The target is a KTSC domain-containing protein from Pluralibacter.

Target sequence: MEIYANKKGTSGVKAYEIEQDSITVYFKNSSVYLYNASHPGSAVVAEMQKLARRGEGLNDYINQHVKADCFVLKR

Starting antibody Fv, with the heavy and light chains each numbered sequentially: VH: QVQLVQSGAEVKKPGSSVKVSCKASGDISKSYAISWVRQAPGQGLEWMGGIIAIIDFINYAPKFQDTVTITADKSTNTVYMEMRSLRSEDTAVYYCASSVRRSYLSVGLDPWGQGTLVTVSS VL: QSALTQPASVSGSPGQSITISCTGTSSVTEFFRYSSWYQQHPGKAPKLMIFDANKRPSGVSNRFSGSKSGNTASLTISGLQVEDEADYYCSSLDYSLGGIVFGGGTKLTVL

Backbone model:
Amino acid sequence: MEIYANKKGTSGVKAYEIEQDSITVYFKNSSVYLYNASHPGSAVVAEMQKLARRGEGLNDYINQHVKADCFVLKR
Amino acid sequence: QVQLVQSGAEVKKPGSSVKVSCKASGDISKSYAISWVRQAPGQGLEWMGGIIAIIDFINYAPKFQDTVTITADKSTNTVYMEMRSLRSEDTAVYYCASSVRRSYLSVGLDPWGQGTLVTVSS
Amino acid sequence: QSALTQPASVSGSPGQSITISCTGTSSVTEFFRYSSWYQQHPGKAPKLMIFDANKRPSGVSNRFSGSKSGNTASLTISGLQVEDEADYYCSSLDYSLGGIVFGGGTKLTVL
Repeated sequence: MEIYANKKGTSGVKAYEIEQDSITVYFKNSSVYLYNASHPGSAVVAEMQKLARRGEGLNDYINQHVKADCFVLKR
Repeated sequence: QVQLVQSGAEVKKPGSSVKVSCKASGDISKSYAISWVRQAPGQGLEWMGGIIAIIDFINYAPKFQDTVTITADKSTNTVYMEMRSLRSEDTAVYYCASSVRRSYLSVGLDPWGQGTLVTVSS
Repeated sequence: QSALTQPASVSGSPGQSITISCTGTSSVTEFFRYSSWYQQHPGKAPKLMIFDANKRPSGVSNRFSGSKSGNTASLTISGLQVEDEADYYCSSLDYSLGGIVFGGGTKLTVL
């Protein structure tokens, strides 16, 4: 579990968890989403992991390139 | 290594509330998720909900969402489970347990508290 | 109540191997890579035996192994011993509920 740095201060992302082929994203509204090799795919997950560690651009990337291609763990 | 110590057994009347404590030996803000699991006499294990204290994230099983409140006191490293409107079928041993990883995907629970027997009878 | 189905009981003789199955619905089988197994002796808290499908916590004998295939997670106990007589529970994430679920439990008898 890592706290998202939110360098721009405007992101809805609260925290994230990185595993070998997945990222779990916790939003400030208490929703939780899983992104993995099945949905949206390993290449997209790798980019999300990079942006998460950077602490900026993750939510914008999701909205532009990933959208709803994920597992909704908590709505 | 975290240890979990729960409050003592309780006897309650139907319609009342109970609040069970779970004290961790380490900082719960740096610890993993704490889950609550109950077991009625002769029955299986039932997940009630959990808390990730570092981000103040709480999740309930739908069955318990209206009657259970999970809270944490970070200053005392203690997690609480309060169940309201008790019925006789709520008689069970209530366990707290820690996730083995800092992950929503961590299903494995270790360690477990010793359990708290709550008896609901007239 | 459970999306996870276990046999009610299994039995074996000392020295044998036995396998306990845990069959899931579609809402749980996607997450069997995170599944866990617990041993519970009467009057005791559950003890974690397997997590993340096939990993053993420190202090758990290598006689216990976990696996998954399709819609089934399995616990195998080799070299069965009398002290292995207990109840065994599988557990998984159920994404339709957004939380943890347990199987109904399996009583292992060692004869």

All structures and outcomes here are computed predictions, and none has been checked at the bench.

## Candidate 1: heavy 102 and light 98

With heavy Arg102Ser and light Gly98Phe, the predicted interaction with the target benefits. Light Gly98, in CDR-L3, only grazes target Leu73, whereas the new ring lies against the target's Val72, Leu73, Lys74 and Arg75. Heavy Tyr104 also gains a hydrogen bond to the backbone of target Leu73. Heavy 102 bonds to target Met1 backbone to backbone, which serine does too. The added nonpolar contact is the likelier cause, though neither swap is tried alone. Both enter the baseline, the best design so far.

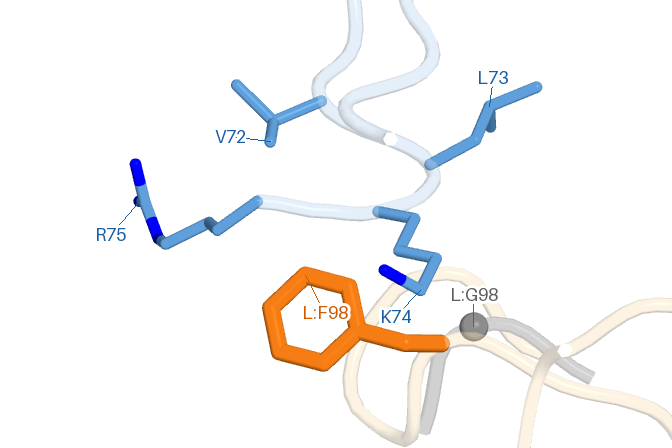
Light Gly98Phe beside target Val72, Leu73, Lys74 and Arg75, with the old side chain in gray, the new one in orange and target residues in blue. Each close-up shows one of several predicted models, with close polar atoms joined by dashes; a bond that most other predictions lack is treated as absent in the text.

## Candidate 2: heavy 55 and 101

For heavy Ile55Lys with heavy Arg101Tyr, predicted affinity falls far below the baseline. Ile55, in CDR-H2, nestles among target Met1, Lys14, Ala15 and Tyr26, while Arg101 forms a salt bridge with target Glu19. The variant has no reliable pose, so its contacts are unknown. Placing a positive charge near target Lys14 could hurt, as could removing the salt bridge.

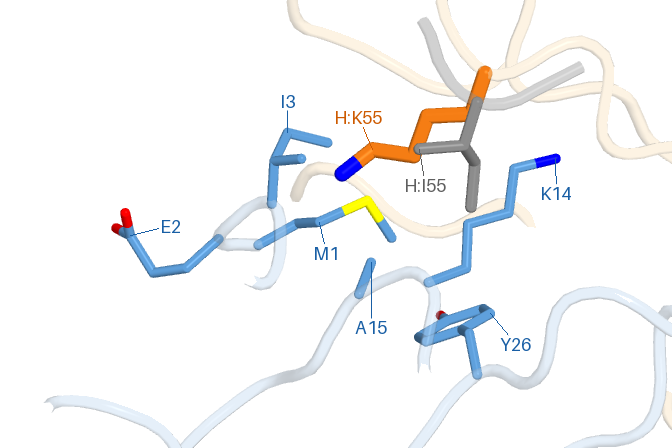
Heavy Ile55Lys, overlaid on the earlier pose, near target Met1, Lys14, Ala15 and Tyr26.

## Candidate 3: heavy 58 and 102

The heavy Ile58Val and heavy Ser102Pro variant may well bind less tightly than the baseline, by prediction. Either residue at 58 only brushes target Lys74. Proline at 102, however, loses the backbone hydrogen bond to target Met1, and polar contacts gained elsewhere do not compensate. With no amide hydrogen and a rigid ring, proline probably suits this part of CDR-H3 poorly.

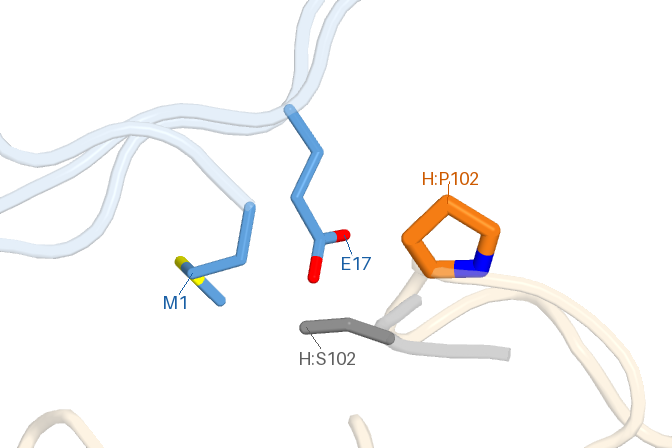
Heavy Ser102Pro beside target Met1 and Glu17.

## Candidate 4: heavy 55 and 104, light 30

Heavy Ile55Gln, heavy Tyr104Lys and light Glu30Trp make the modelled interaction suffer badly. In the baseline, Tyr104 rests against target Tyr26, Val32 and Leu73, and light Glu30 meets target Phe71. The variant cannot be placed with confidence. Making both heavy 55 and 104 polar plausibly strips away nonpolar contact, but the blame cannot be divided among the swaps.

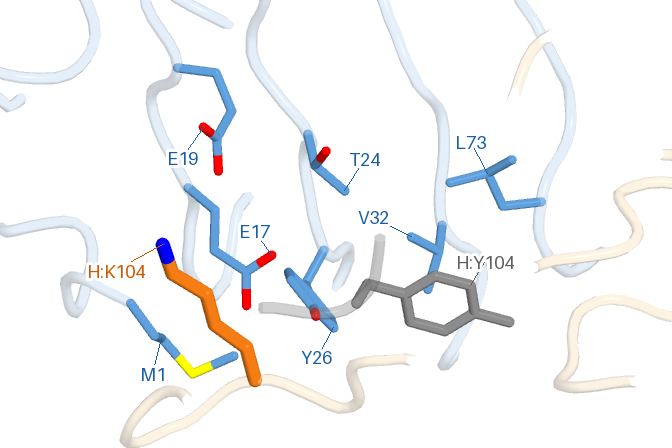
Heavy Tyr104Lys, overlaid on the earlier pose, near target Glu17, Tyr26, Val32 and Leu73.

## Candidate 5: heavy 57 and light 34

Computed affinity falls with heavy Phe57Tyr and light Tyr34His. Phe57 lies against target Tyr26, Ser30, Val32 and Lys74. Tyrosine adds a hydrogen bond to the backbone of target Phe27 but lets go of Lys74, and nearby heavy Ile52 and Ile55 lose some packing. Light His34 hydrogen-bonds to target Glu19, where the tyrosine was simply in contact. The new bonds may not repay the looser fit of CDR-H2.

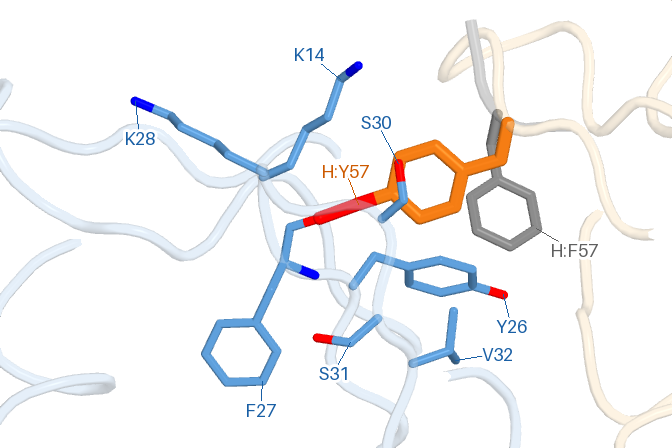
Heavy Phe57Tyr among target Tyr26, Phe27, Ser30 and Val32.

## Candidate 6: heavy 31, 55 and 102

A variant with heavy Ser31Thr, Ile55Arg and Ser102Glu is expected to bind far less tightly than the baseline. All three positions border target Met1: Ser31 lightly, Ile55 through its side chain and Ser102 through its backbone. No dependable pose emerges. Charge at 55 is again a suspect, although the other swaps may contribute.

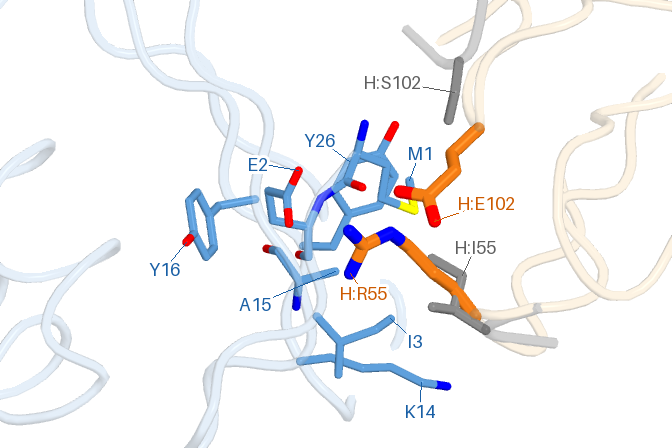
Heavy Ile55Arg and Ser102Glu, overlaid on the earlier pose, near target Met1, Lys14, Ala15 and Tyr26.

## Candidate 7: heavy 52 and 102, light 97

The predicted interaction benefits from heavy Ile52Val, heavy Ser102Arg and light Leu97Ile. The smaller Val52 still touches target Met1 but no longer reaches Tyr26. The restored Arg102 keeps the backbone bond to Met1, and light 97 has no lasting target contact either way.

Elsewhere, heavy Ser103 and light Tyr34 gain hydrogen bonds to target Glu17 and Glu19 respectively, and heavy Leu105 settles against Glu17. Heavy Arg101 loses its salt bridge, and heavy Tyr104 its packing with target Tyr26. A better fit around the glutamates may explain the gain. All three swaps join the baseline.

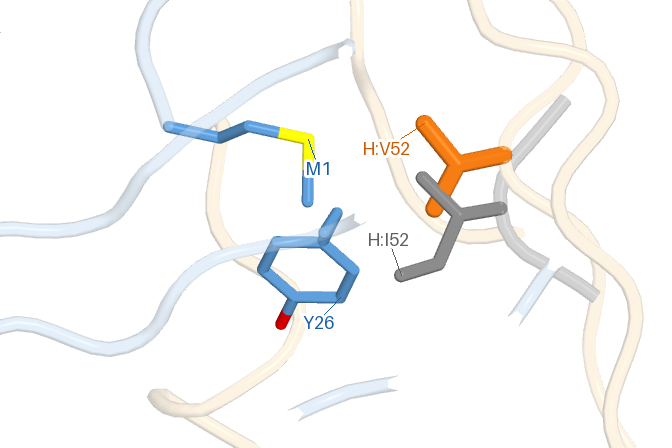
Heavy Ile52Val beside target Met1 and Tyr26.

## Candidate 8: heavy 52 and 57

With heavy Val52Leu and Phe57Leu, modelled affinity drops sharply. Leu52 still meets target Met1, and Leu57 still reaches target Tyr26, Val32 and Lys74, adding Ser30. However, light Phe98 parts from target Tyr26, heavy Ile55 from Ala15 and heavy Leu105 from Glu17. Leucine may be a poor stand-in for a flat ring, though the contacts hardly explain so large a drop.

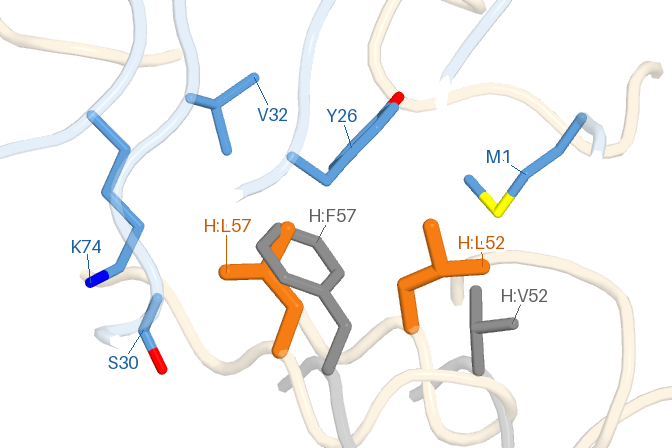
Heavy Phe57Leu and Val52Leu near target Met1, Tyr26, Val32 and Lys74.

## Candidate 9: heavy 105 and light 34

Heavy Leu105Pro with light Tyr34Phe is predicted to bind much less tightly than the baseline. Leu105 touches target Glu17 and hydrogen-bonds to it through the backbone. Proline does neither, and heavy Ser103 loses its bond to Glu17 too. Light Phe34, lacking a hydroxyl, gives up the bond to target Glu19. Both carboxylates lose partners, a likely reason for the result.

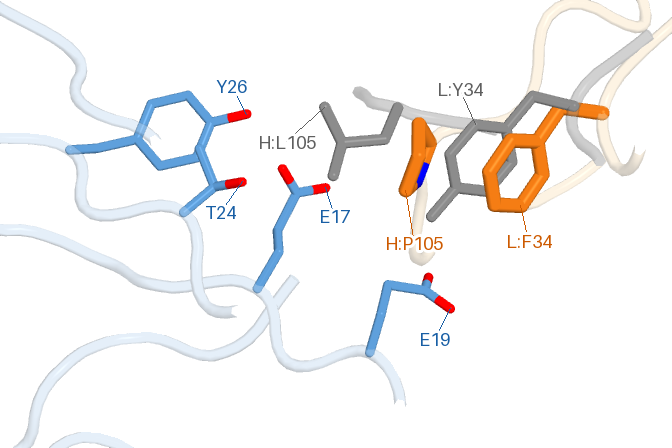
Heavy Leu105Pro and light Tyr34Phe beside target Glu17 and Glu19.

## Candidate 10: heavy 103 and 104

The computed interaction suffers greatly under heavy Ser103His and Tyr104Asn. His103 leans on target Glu17 and Glu19 but lacks serine's hydrogen bond to Glu17. Asn104 keeps the backbone bond to Glu17 and adds a bond to target Tyr26, while heavy Leu105 slips off Glu17. Position 103 may need a small donor, 104 may need a ring, or both.

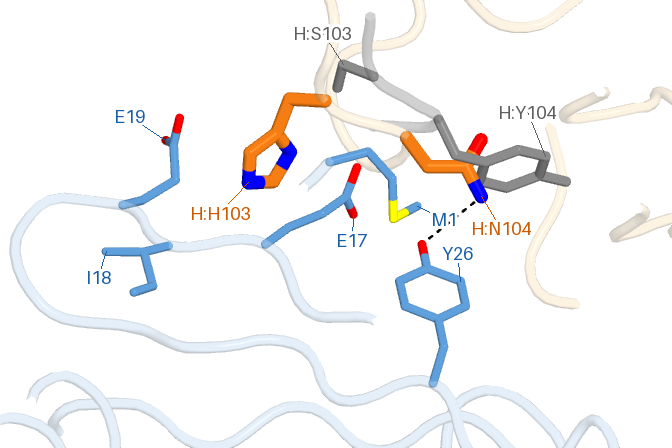
Heavy Tyr104Asn and Ser103His near target Glu17, Glu19 and Tyr26.

## Candidate 11: heavy 54 and 55

For heavy Ile54His with Ile55Val, predicted affinity falls steeply. His54 touches target Ile3 as isoleucine does, though it is a more polar partner. Val55 stays with target Met1, Lys14 and Ala15 but falls short of Tyr26, and the backbone bond to Lys14 passes to heavy Asp56. Even one carbon less at 55 may matter, unless the histidine is responsible.

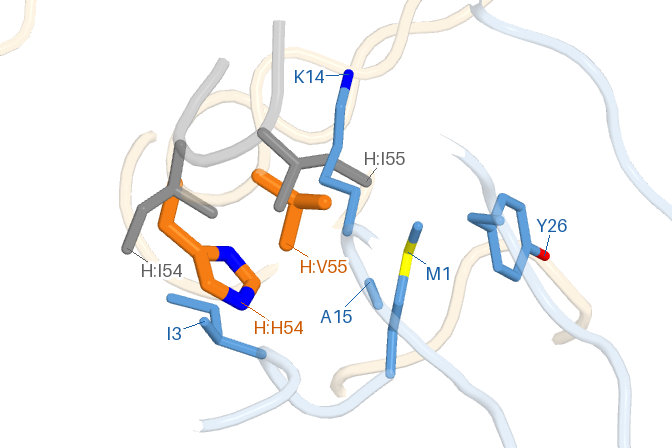
Heavy Ile55Val and Ile54His near target Met1, Ile3, Lys14, Ala15 and Tyr26.

## Candidate 12: heavy 55 and 58

The heavy Ile55Tyr and Ile58Glu variant is expected to bind far more weakly than the baseline. Tyr55 loses target Ala15 and the backbone bond to Lys14, while Glu58 only skims target Lys74. The binder shifts, regaining the heavy Arg101 salt bridge but breaking the bond between heavy Arg102 and target Met1. The ring may be too bulky for the space isoleucine fills.

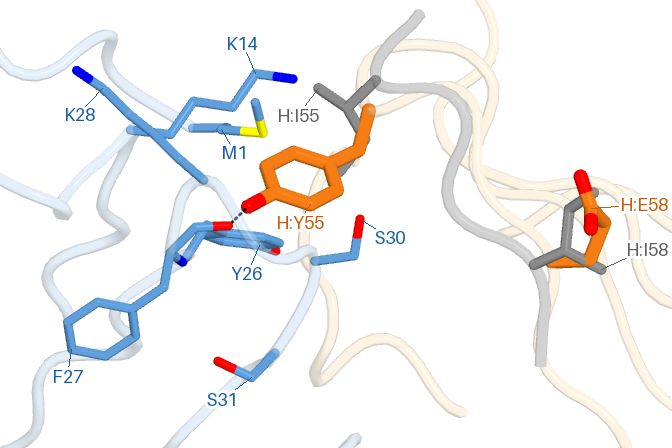
Heavy Ile55Tyr and Ile58Glu near target Met1, Lys14 and Tyr26, with the old binder overlaid on the new pose.

## Candidate 13: heavy 59 and light 95

With heavy Asn59Asp and light Tyr95His, the predicted interaction suffers severely. Asp59 adds a salt bridge to its contact with target Lys74, and light 95 trades a faint touch on target Leu73 for one on Val72. The pose moves, separating heavy Ile55 from target Ala15 and light Phe98 from Tyr26. The new charge pair apparently cannot offset that disturbance.

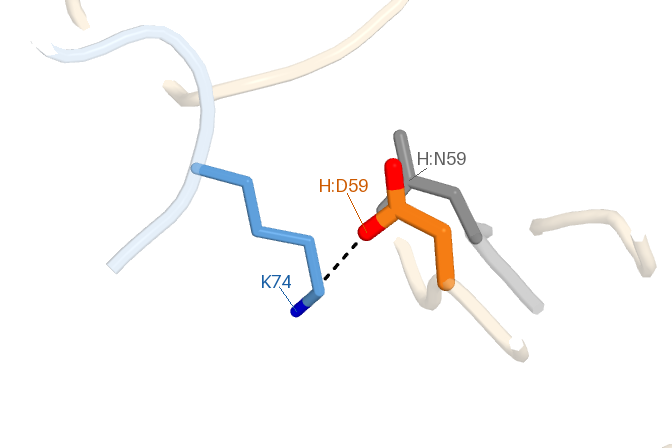
Heavy Asn59Asp beside target Lys74.

## Candidate 14: heavy 57 and light 34

Modelled affinity falls a long way with heavy Phe57Thr and light Tyr34Phe. The short threonine keeps target Lys74 but leaves Tyr26 and Val32, and heavy Ile55 loses target Met1 and Ala15. Light Phe34 touches target Glu19 without a hydrogen bond. Both the lost ring and the lost hydroxyl probably carry a cost.

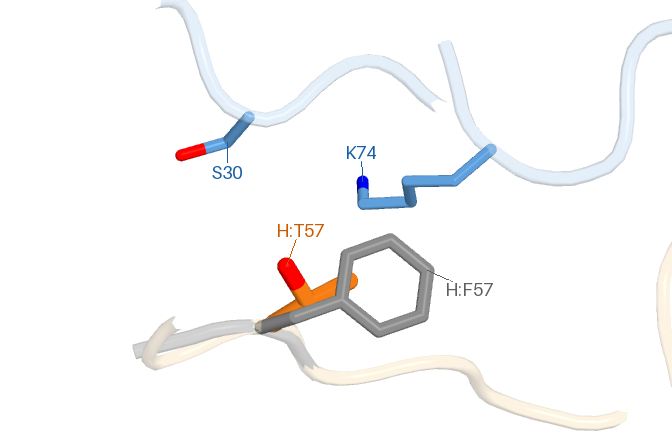
Heavy Phe57Thr near target Ser30 and Lys74, with the old binder overlaid on the new pose.

## Candidate 15: heavy 55 and 58

By prediction, heavy Ile55Leu with Ile58Phe may well bind less tightly than the baseline. Leu55 preserves most of isoleucine's contacts, including the backbone bond to target Lys14, but misses Ala15. Phe58 gains a backbone bond to target Lys74. The binder repositions, and heavy Arg102 loses its bond to target Met1. Leucine's similar size may be why this setback is milder than the others involving 55.

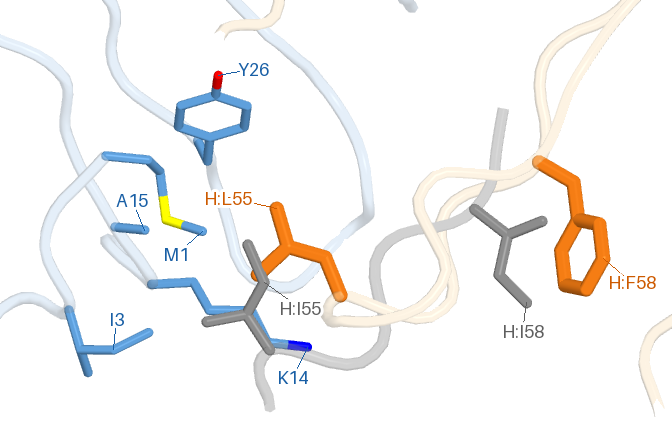
Heavy Ile55Leu and Ile58Phe near target Met1, Lys14, Ala15 and Tyr26.

## Candidate 16: heavy 55 and 57

Heavy Ile55Gln and Phe57Glu leave the computed interaction much worse off. The original side chains together cover target Met1, Ala15, Tyr26 and Val32, and the variant finds no trustworthy pose. A polar amide and a carboxylate are costly to bury and probably ill suited to this largely nonpolar surface.

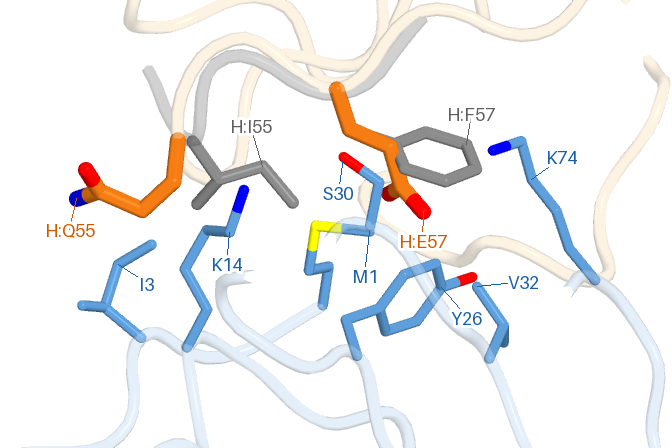
Heavy Ile55Gln and Phe57Glu, overlaid on the earlier pose, near target Met1, Lys14, Tyr26, Val32 and Lys74.

## Candidate 17: heavy 104 and light 31

For heavy Tyr104Trp with light Phe31Asp, predicted affinity rises. Trp104 retains the backbone hydrogen bond to target Glu17. Light Phe31 only grazes target Leu34, and aspartate makes no lasting contact. These contacts do not explain the gain, and neither swap can be credited alone. Both are kept.

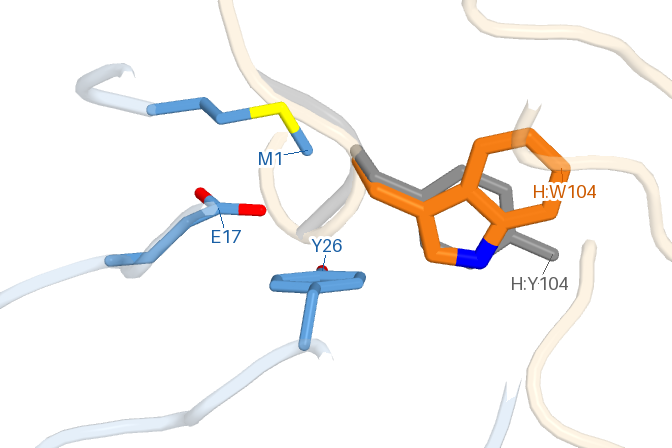
Heavy Tyr104Trp near target Met1, Glu17 and Tyr26.

## What this target wants

Candidate 17 is the best design overall, with a confidently modelled interface and far stronger predicted binding than the start. It carries heavy Ile52Val and Tyr104Trp, plus light Phe31Asp, Leu97Ile and Gly98Phe.

Final sequence: VH: QVQLVQSGAEVKKPGSSVKVSCKASGDISKSYAISWVRQAPGQGLEWMGGIVAIIDFINYAPKFQDTVTITADKSTNTVYMEMRSLRSEDTAVYYCASSVRRSWLSVGLDPWGQGTLVTVSS VL: QSALTQPASVSGSPGQSITISCTGTSSVTEDFRYSSWYQQHPGKAPKLMIFDANKRPSGVSNRFSGSKSGNTASLTISGLQVEDEADYYCSSLDYSIFGIVFGGGTKLTVL

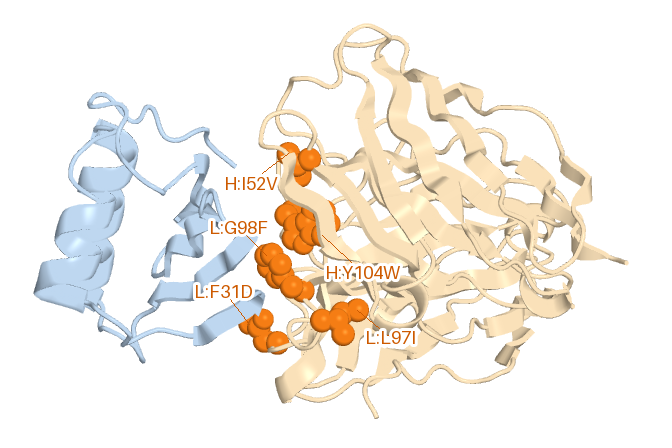
The final complex, with the target in pale blue, the binder in pale orange and side chains that differ from the start as orange spheres.

Because every candidate combines swaps, preferences at single positions are inferences. The predictions favor nonpolar cover across the target's Met1, Ala15, Tyr26, Val32 and Leu73. That means isoleucine at heavy 55, valine at heavy 52, and phenylalanine at heavy 57 and light 98. Every candidate replacing heavy Ile55 or Phe57 fares worse, even with close chemical relatives.

They also favor hydrogen-bond partners for the target's glutamates: heavy Ser103 and the backbone of heavy 104 for Glu17, with heavy Leu105 alongside, and light Tyr34 for Glu19, which also pairs with light Arg33. Heavy 104 does best with a large aromatic side chain. Heavy 102 can be serine or arginine, both of which keep its backbone bond to target Met1.

The changes to avoid, on these predictions, are polar or charged side chains at heavy 55 and 57, proline at heavy 102 or 105, and removal of the light Tyr34 hydroxyl. An extra hydrogen bond or salt bridge seems to be a poor trade when the surrounding packing loosens.